# Substitutions in a minibinder against a Bacteroidota acyltransferase

Our target was an acyltransferase from Bacteroidota, and the sequence used may be just one domain of it.

Target sequence: MSNLSLKPGTSIRKFVDFFHFFYLSFANHVVSRIPSYFIRKVFYKYFYRMKIGKNTHLQMGIRVYAPWKIKIGSYCSIGHDCLLDGRRGISIGNNVDLAGHVQIFTLGHNLDDPGYKSEGSPVKIEDHASLFTGASILPGRTIAEGSVAALASVVTKDTEPWTIYAGNPAKKIRKRKIDHLTYLHNYRRFFH

Starting minibinder, 64 residues: SNLSPEERREVEREFVEAAIKFNRAFARLERLVEEGAPDEEIARALEESPRAFAETMSLFARLQ

The two are predicted to dock like this:
């Protein structure tokens, strides 16, 4: 089965894998802890190729996977300690608010596969959506425009626009009484 | 950091440029691996990435 040899190609491939692991680990264990958002943004945007729109702020403590597959639009606020698993792609629109400890998953495993095959699908969060503290989004879900996921909810199905969801699994609570916002998120904190 | 406002802006510009340089080196490495390039070419590209990383870290340290 395994006939590993120390060929030059095998050795260099293993070293490339090690460097890639280190590079990703640096984002999650060093960059995320840097108080200056200017410095964090330079790393995320240019070092890790995360697409970040204007006037968007990412707080400290976020954890990213495959950040080059993450796109965040303009006027977004990404709260502290969020998990952004971009391995199958994350698309966040404009004027979106993620509170602290929000978790976005795009990859999981097939529990009915004896080989424990990895499976996943992208997550899309449309404009004006709000995800409250501790909300979690399962792989492949669309969070519709202006919809809300309440504190600690677990979103297991696509949401409807301008609609409030809560619980685990999240259920529709009611439609919002509005269908637009009169503000844009344009927030910066020096050490947050 | 004892940088004047003018000095800080210059170091910040250099920091952005170094981060972009690293990104180019790392993107080249990733492309070569994906395309199945010869090991010698991959090894040369891999050599560039840690050096660009270190340059970026040096500039980051000056901004502290």

Every effect I describe rests on an interface score from a structure prediction model, so the poses and the outcomes alike were computed, not measured, and whether any design really binds is unknown.

## A19V

The first candidate carried one substitution, A19V, in the binder's first helix. In the starting design, which was our first incumbent, binder Ala19 sat close to target Val42, Tyr46 and Phe47 but made only slight contact with them.

The predicted effect was strongly negative. With valine there, the model no longer placed the binder with any confidence, so there were no new contacts to read. Valine is bulkier than alanine, and the likely reason is that this spot had little room for the extra size. The starting design remained the incumbent.

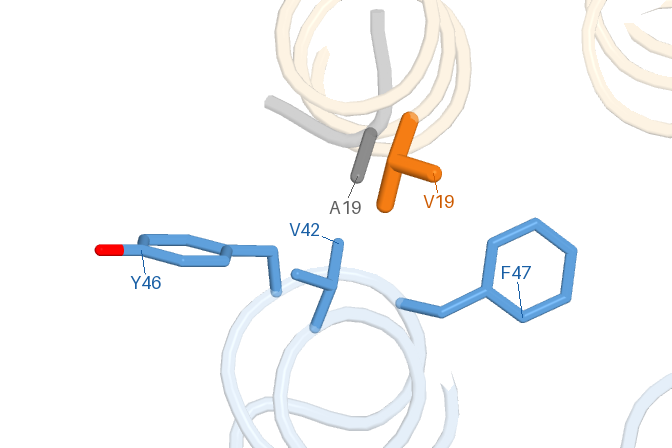
Close-up of A19V, with the old side chain in gray, the new one in orange, and the target's Val42, Tyr46 and Phe47 in blue. These views use one predicted model apiece and draw its polar contacts as dashes; the description keeps to bonds found in a majority of the models.

## V16A + A19R

The next candidate changed two helix 1 residues at once, V16A and A19R. Binder Val16 had been packed against target Val42 and Tyr46, while binder Ala19 lay lightly against Val42, Tyr46 and Phe47.

Again the predicted effect was strongly negative, and again the model gave no trustworthy placement. Arginine is long and charged, and it was being put beside mostly hydrophobic target residues, while V16A removed hydrophobic bulk. Either could have hurt, and this pair can't tell us which did. The incumbent stayed in place.

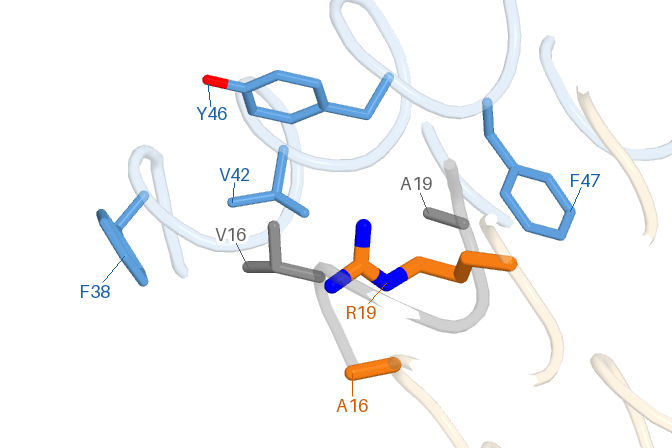
Close-up of V16A and A19R, with target residues Phe38, Val42, Tyr46 and Phe47.

## M57P

Now to the second helix. The substitution was M57P, and in the incumbent binder Met57 rested against target Phe26 and Phe43.

The model returned a strongly negative predicted effect, with the binding pose lost. Proline can't supply the backbone hydrogen bond that a helix normally uses, so a disturbed helix is a reasonable inference. It also gave up methionine's long, flexible hydrophobic side chain. We went on with the starting design.

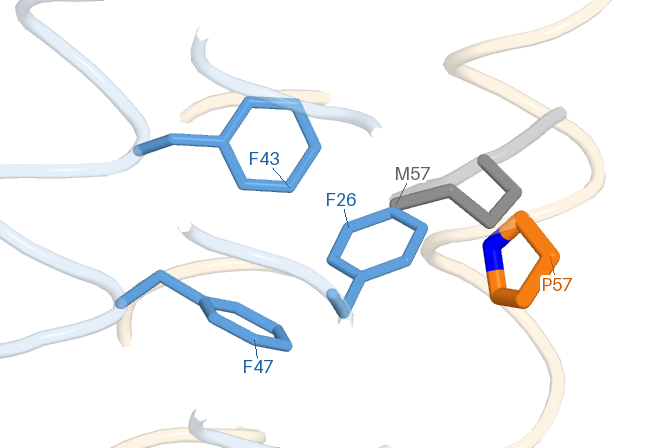
Close-up of M57P, with target residues Phe26, Phe43 and Phe47.

## F22M

Back on helix 1, this candidate carried F22M. Binder Phe22 had been in contact with target Phe19, Tyr23 and Phe47, an entirely aromatic set of neighbors.

The predicted effect was negative, though not as severe as the ones before it. Met22 kept all three contacts, and binder Asn23 even gained a hydrogen bond to target Tyr23 and a contact with target Phe47. A list of contacts therefore doesn't explain the loss. What did change was the aromatic ring, and losing it among aromatic neighbors may have been the cost. The incumbent was unchanged.

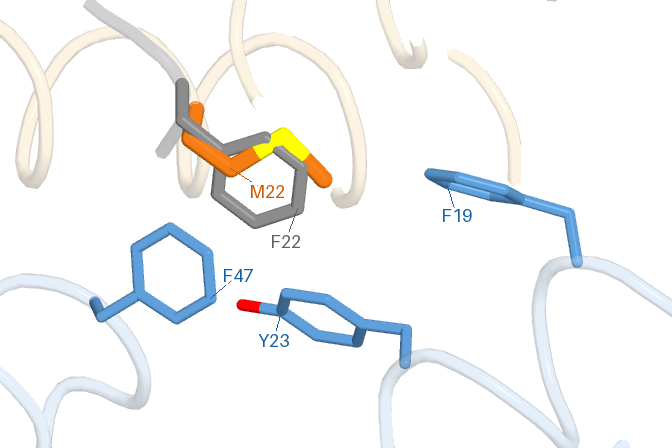
Close-up of F22M, with target residues Phe19, Tyr23 and Phe47.

## D39E + F53M

Two substitutions in helix 2 came together here, D39E and F53M. Binder Asp39 had hydrogen-bonded to the backbone of target Gly9 and touched target Ile12. Binder Phe53 had packed against target Phe22, Phe26 and Phe47.

For the pair, the predicted effect was negative. Glu39 lost the hydrogen bond and kept only a faint contact with Ile12. Met53 exchanged target Phe26 for Phe19 while holding on to Phe22 and Phe47, and the neighboring binder Met57 moved its contact from target Phe43 to Phe22. The lost hydrogen bond and the lost aromatic ring are both plausible causes, but the pair doesn't separate them. The starting design carried on as incumbent.

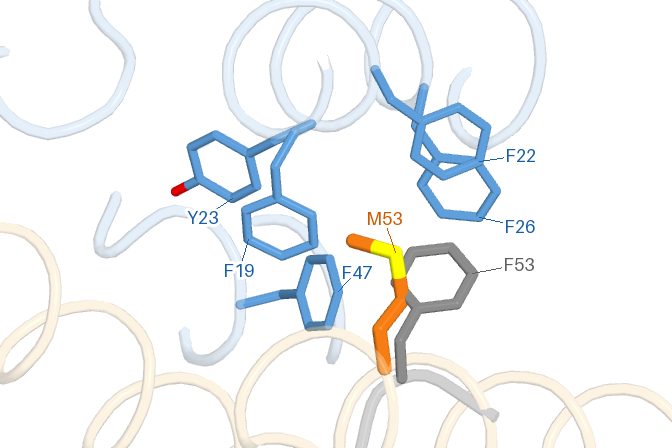
Close-up of F53M, with target residues Phe19, Phe22, Tyr23, Phe26 and Phe47.

## F15Y

This one was a small change on paper: F15Y, which adds a single hydroxyl group to the ring. Binder Phe15, on helix 1, had been nestled against target Ile39, Val42 and Phe43.

The predicted effect was strongly negative, and the confident pose disappeared. All three target neighbors are hydrophobic, so a polar hydroxyl probably had poor company there. The incumbent held.

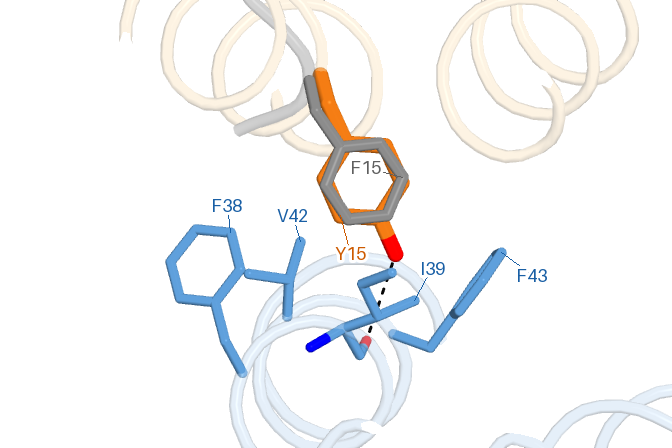
Close-up of F15Y, with target residues Phe38, Ile39, Val42 and Phe43.

## F26K

Next came a much larger change in character, F26K, one aromatic residue exchanged for a charged one. In helix 1, binder Phe26 had touched target Phe19, His20 and Tyr23.

Here the predicted effect was positive. Lys26 formed a hydrogen bond with target His20 and stayed in contact with His20 and Tyr23, although the contact with Phe19 went away. The surroundings at this position included polar groups, and lysine could offer them a polar partner while its long carbon chain still packed. That is the likely reason. The F26K candidate became the new incumbent.

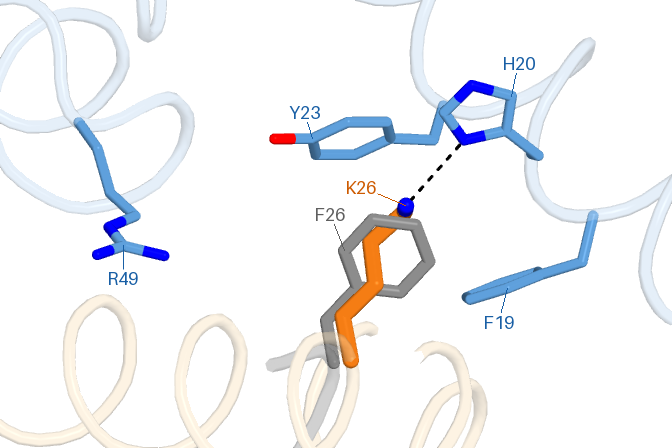
Close-up of F26K, with target residues Phe19, His20, Tyr23 and Arg49.

## E12Q

On that new background we looked near the start of helix 1, with E12Q. Binder Glu12 had a single target contact, Phe38.

The predicted effect was neutral. Gln12 still touched Phe38, and the one recorded loss was elsewhere, a hydrogen bond from the side chain of binder Asn23 to the backbone of target Phe47. Glutamine is close to glutamate in size but has no charge, which suggests that the negative charge at position 12 contributed little. With no gain to carry forward, the F26K design remained the incumbent.

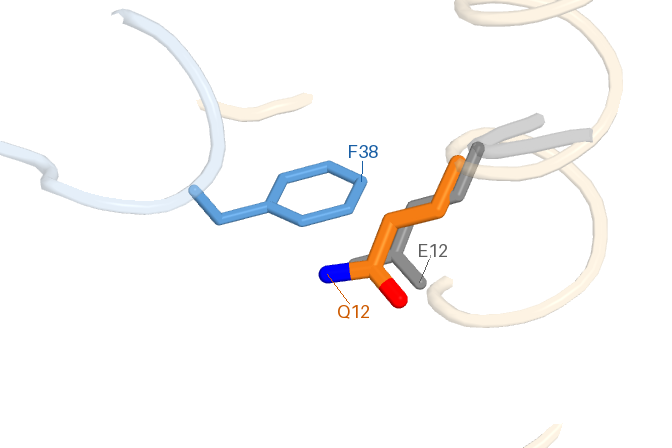
Close-up of E12Q, with target residue Phe38.

## E12V

The same position was then given a hydrophobic side chain, E12V. The starting point was as before, with binder Glu12 against target Phe38.

This time the predicted effect was negative. Val12 kept its contact with Phe38, but three others nearby dropped out: binder Phe15 with target Ile39, binder Val16 with target Val42, and binder Ile20 with target Tyr46. Binder Asn23 gained a side-chain hydrogen bond to the backbone of target Tyr46, and binder Met57 gained target Phe47. Since the Phe38 contact survived, the loss of polarity at position 12 is a better suspect than the contact itself. The incumbent stayed.

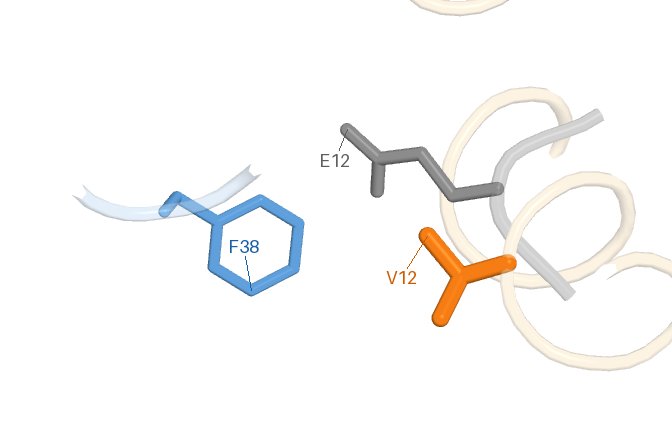
Close-up of E12V, with target residue Phe38.

## P50L + F60W

Helix 2 took two substitutions together, P50L and F60W. Binder Pro50 had packed against target Phe19, and binder Phe60 against target Ile34 and Ile39.

The predicted effect of the pair was positive. Leu50 kept Phe19. Trp60 kept Ile34 and Ile39 and added target Val30 and Phe43, while binder Leu46 and Phe53 both picked up contacts with target Phe19. Tryptophan's larger aromatic surface fits that wider reach, but the two changes were never tested apart, so they share the credit. This candidate, with K26 still in it, became the incumbent.

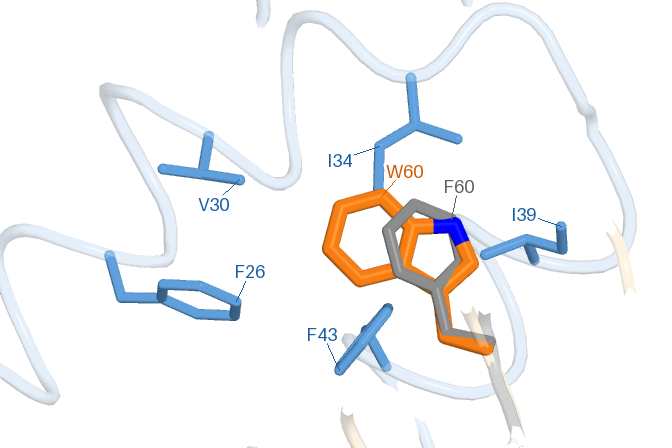
Close-up of F60W, with target residues Phe26, Val30, Ile34, Ile39 and Phe43.

## E12L

Position 12 came up once more, now as E12L on the updated background. Binder Glu12 was still in contact with target Phe38.

The predicted effect was negative. Leu12 also kept Phe38, binder Asn23 gained a side-chain hydrogen bond to the backbone of target Tyr46, and binder Trp60 lost target Ile39. As with valine, a hydrophobic side chain replaced a polar one without losing the local contact, and the polarity again seems the likelier cause. The incumbent didn't change.

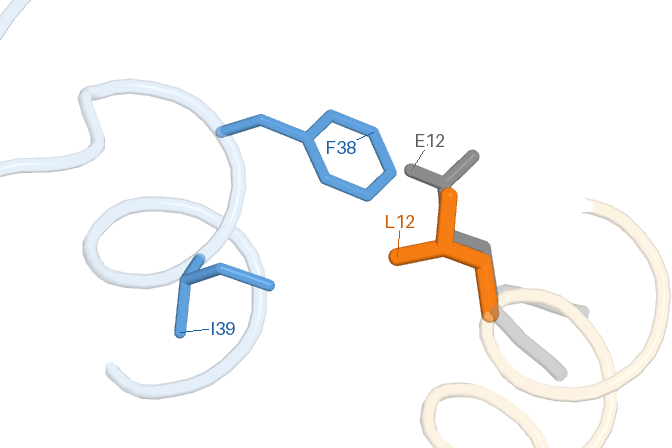
Close-up of E12L, with target residues Phe38 and Ile39.

## D39Q + F53Q

Positions 39 and 53 returned as a pair, this time as D39Q and F53Q. In the current incumbent, binder Asp39 touched target Ile12, and binder Phe53 reached target Phe19, Phe22, Phe26 and Phe47.

The predicted effect was strongly negative, and no reliable pose came back. Glutamine at 53 put a polar side chain among four phenylalanines, which looks like a poor match, while glutamine at 39 removed a negative charge. The first seems the more obvious problem, but that remains an inference because the two moved together. We kept the incumbent.

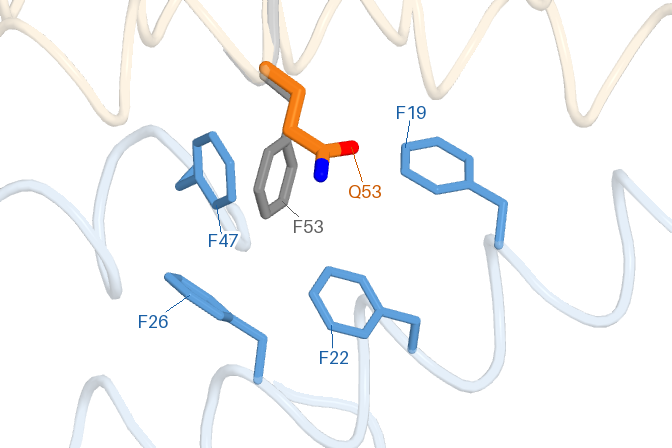
F53Q, laid onto the earlier design's pose, with target residues Phe19, Phe22, Phe26 and Phe47.

## L29F

Late in helix 1, the substitution was L29F. Binder Leu29 had one target contact, Val16.

The predicted effect was negative, even though Phe29 kept Val16 and added target Phe19. Around it, binder Lys26 gained a contact with Phe19 but lost its hydrogen bond to target His20, and binder Phe53 lost Phe19. The bigger ring may have crowded its neighbors, gaining one contact at the expense of others. The incumbent was retained.

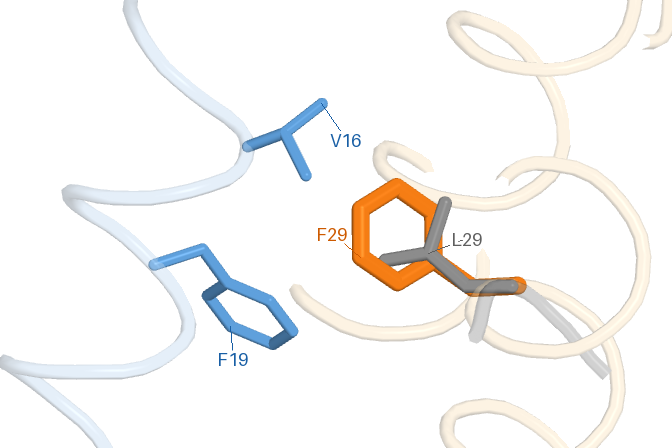
Close-up of L29F, with target residues Val16 and Phe19.

## A19V on the updated background

A19V then came back, in a design that now held K26, L50 and W60. Binder Ala19 was packed against target Tyr46 and Phe47.

The predicted effect was strongly negative here too. This time there was a pose to inspect, and Val19 touched Val42 as well as Tyr46 and Phe47. Meanwhile binder Asn23 lost its side-chain hydrogen bond to the backbone of target Phe47, binder Phe53 lost target Phe19, and binder Thr56 lost Phe47. More contact at position 19 came with less around it, consistent with valine being too large for the site. The incumbent was kept.

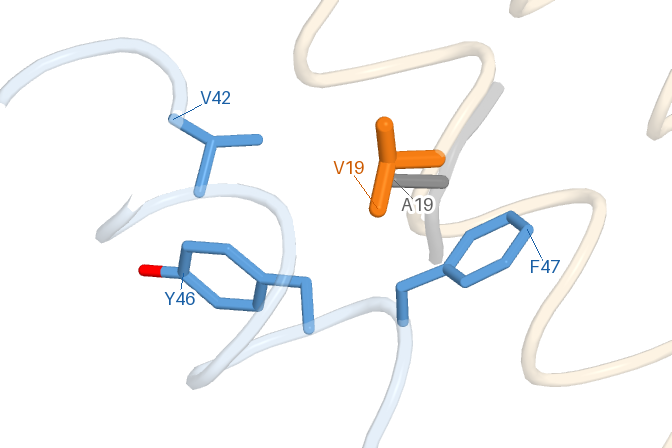
Close-up of A19V in the later design, with target residues Val42, Tyr46 and Phe47.

## N23G

The next candidate removed a side chain altogether, N23G. Binder Asn23 had been busy: its side chain hydrogen-bonded to target Arg49 and to the backbone of target Phe47, and it also packed against Arg49.

The predicted effect was positive. Gly23 kept a hydrogen bond to Arg49 through its own backbone. Binder Ala27 now packed on Arg49, binder Glu30 formed a salt bridge with it, and binder Lys26 gained target Phe19. Binder Ser49 lost its contact with Phe19. Glycine often weakens helices, so this wasn't an obvious gain. One inference is that the smaller residue left room for others to engage Arg49, including the oppositely charged Glu30. This design became the incumbent.

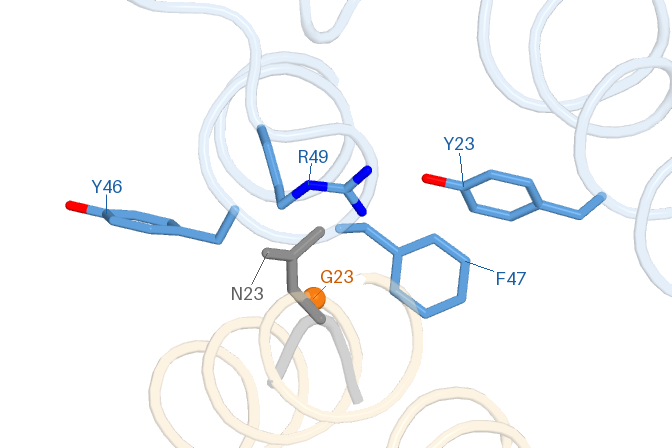
Close-up of N23G, with target residues Tyr23, Tyr46, Phe47 and Arg49.

## L46Q

In helix 2, L46Q replaced a hydrophobic residue with a polar one. Binder Leu46 had contacted target Ile12, Phe15, Val16 and Phe19.

The predicted effect was neutral. Gln46 kept all four contacts, and binder Val16 gained target Phe38. Glutamine's similar reach may have preserved the packing, though why the added polarity cost nothing isn't clear from the contacts. The incumbent stayed as it was.

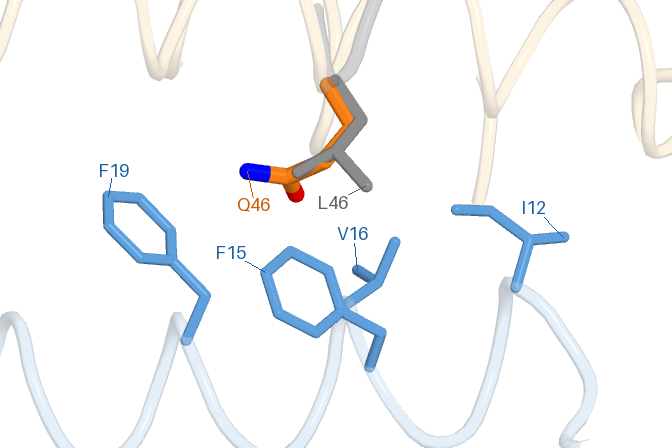
Close-up of L46Q, with target residues Ile12, Phe15, Val16 and Phe19.

## I20L

Helix 1 then received I20L. Binder Ile20 had packed against target Tyr46.

The predicted effect was neutral. Leu20 made the same contact, and binder Val16 again picked up Phe38. The two side chains are equal in size and similarly hydrophobic, which is probably why so little changed. No new incumbent came of it.

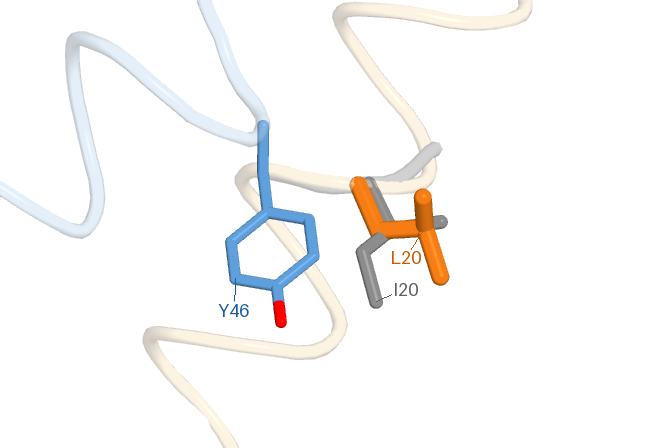
Close-up of I20L, with target residue Tyr46.

## F22Y

The last candidate revisited position 22, with F22Y. Binder Phe22 was still among target Phe19, Tyr23 and Phe47.

The predicted effect was neutral. Tyr22 held all three contacts, and binder Val16 gained Phe38. Unlike methionine, tyrosine kept the aromatic ring, which fits the idea that the ring mattered here and shows that a hydroxyl was tolerated. The incumbent stood.

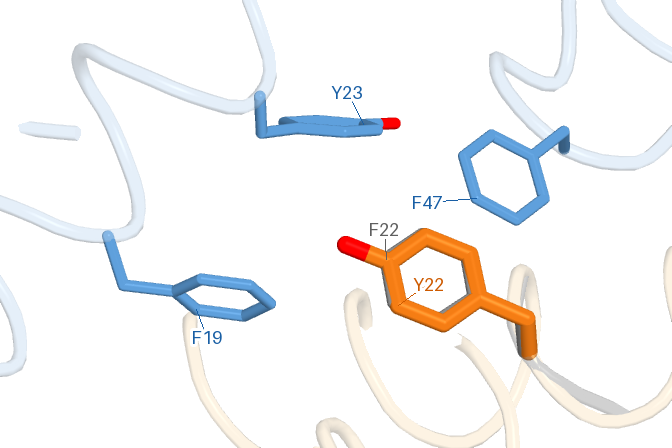
Close-up of F22Y, with target residues Phe19, Tyr23 and Phe47.

## The overall best design

The best design was therefore the one set by N23G, carrying F26K, P50L, F60W and N23G together. Relative to the starting design, its predicted effect was strongly positive, and its modelled interface was confident.

Final sequence: SNLSPEERREVEREFVEAAIKFGRAKARLERLVEEGAPDEEIARALEESLRAFAETMSLWARLQ

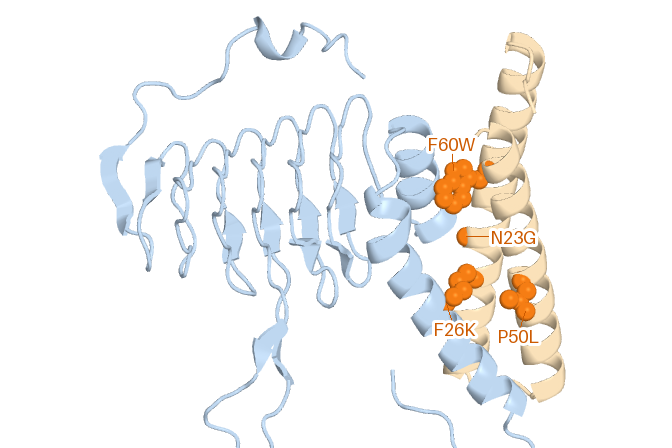
The whole final complex, with the target in pale blue, the binder in pale orange, and the side chains that differ from the start as orange spheres.

## What this target wanted from a binder

The predictions favored two helices presenting a mostly hydrophobic face to a target surface rich in phenylalanine, with polar groups at selected places.

On helix 1, position 15 favored phenylalanine over tyrosine, beside target Ile39, Val42 and Phe43. Position 19 favored alanine: valine did badly on both backgrounds, and arginine did badly alongside V16A. Position 22 favored an aromatic ring, whether phenylalanine or tyrosine, and position 20 accepted isoleucine or leucine against target Tyr46. At position 29, leucine was preferred to phenylalanine.

The polar places deserved equal attention. Position 12 favored glutamate or glutamine over valine or leucine, even though all four touched target Phe38. Lysine at 26 suited target His20, and glycine at 23 accompanied a regrouping of contacts around target Arg49, where binder Glu30 supplied the opposite charge.

On helix 2, leucine at 50 and tryptophan at 60 were favored as a pair. Phenylalanine at 53 and aspartate at 39 look worth keeping, but their alternatives were only ever tried together, so neither is proven separately. Position 46 tolerated leucine or glutamine, and proline at 57 was best avoided.

The broader lesson was that adding contact wasn't enough. A19V and L29F each gained a target contact at the changed residue and still had negative predicted effects, so the predictions favored checking what the neighbors lost as well as what the new side chain touched.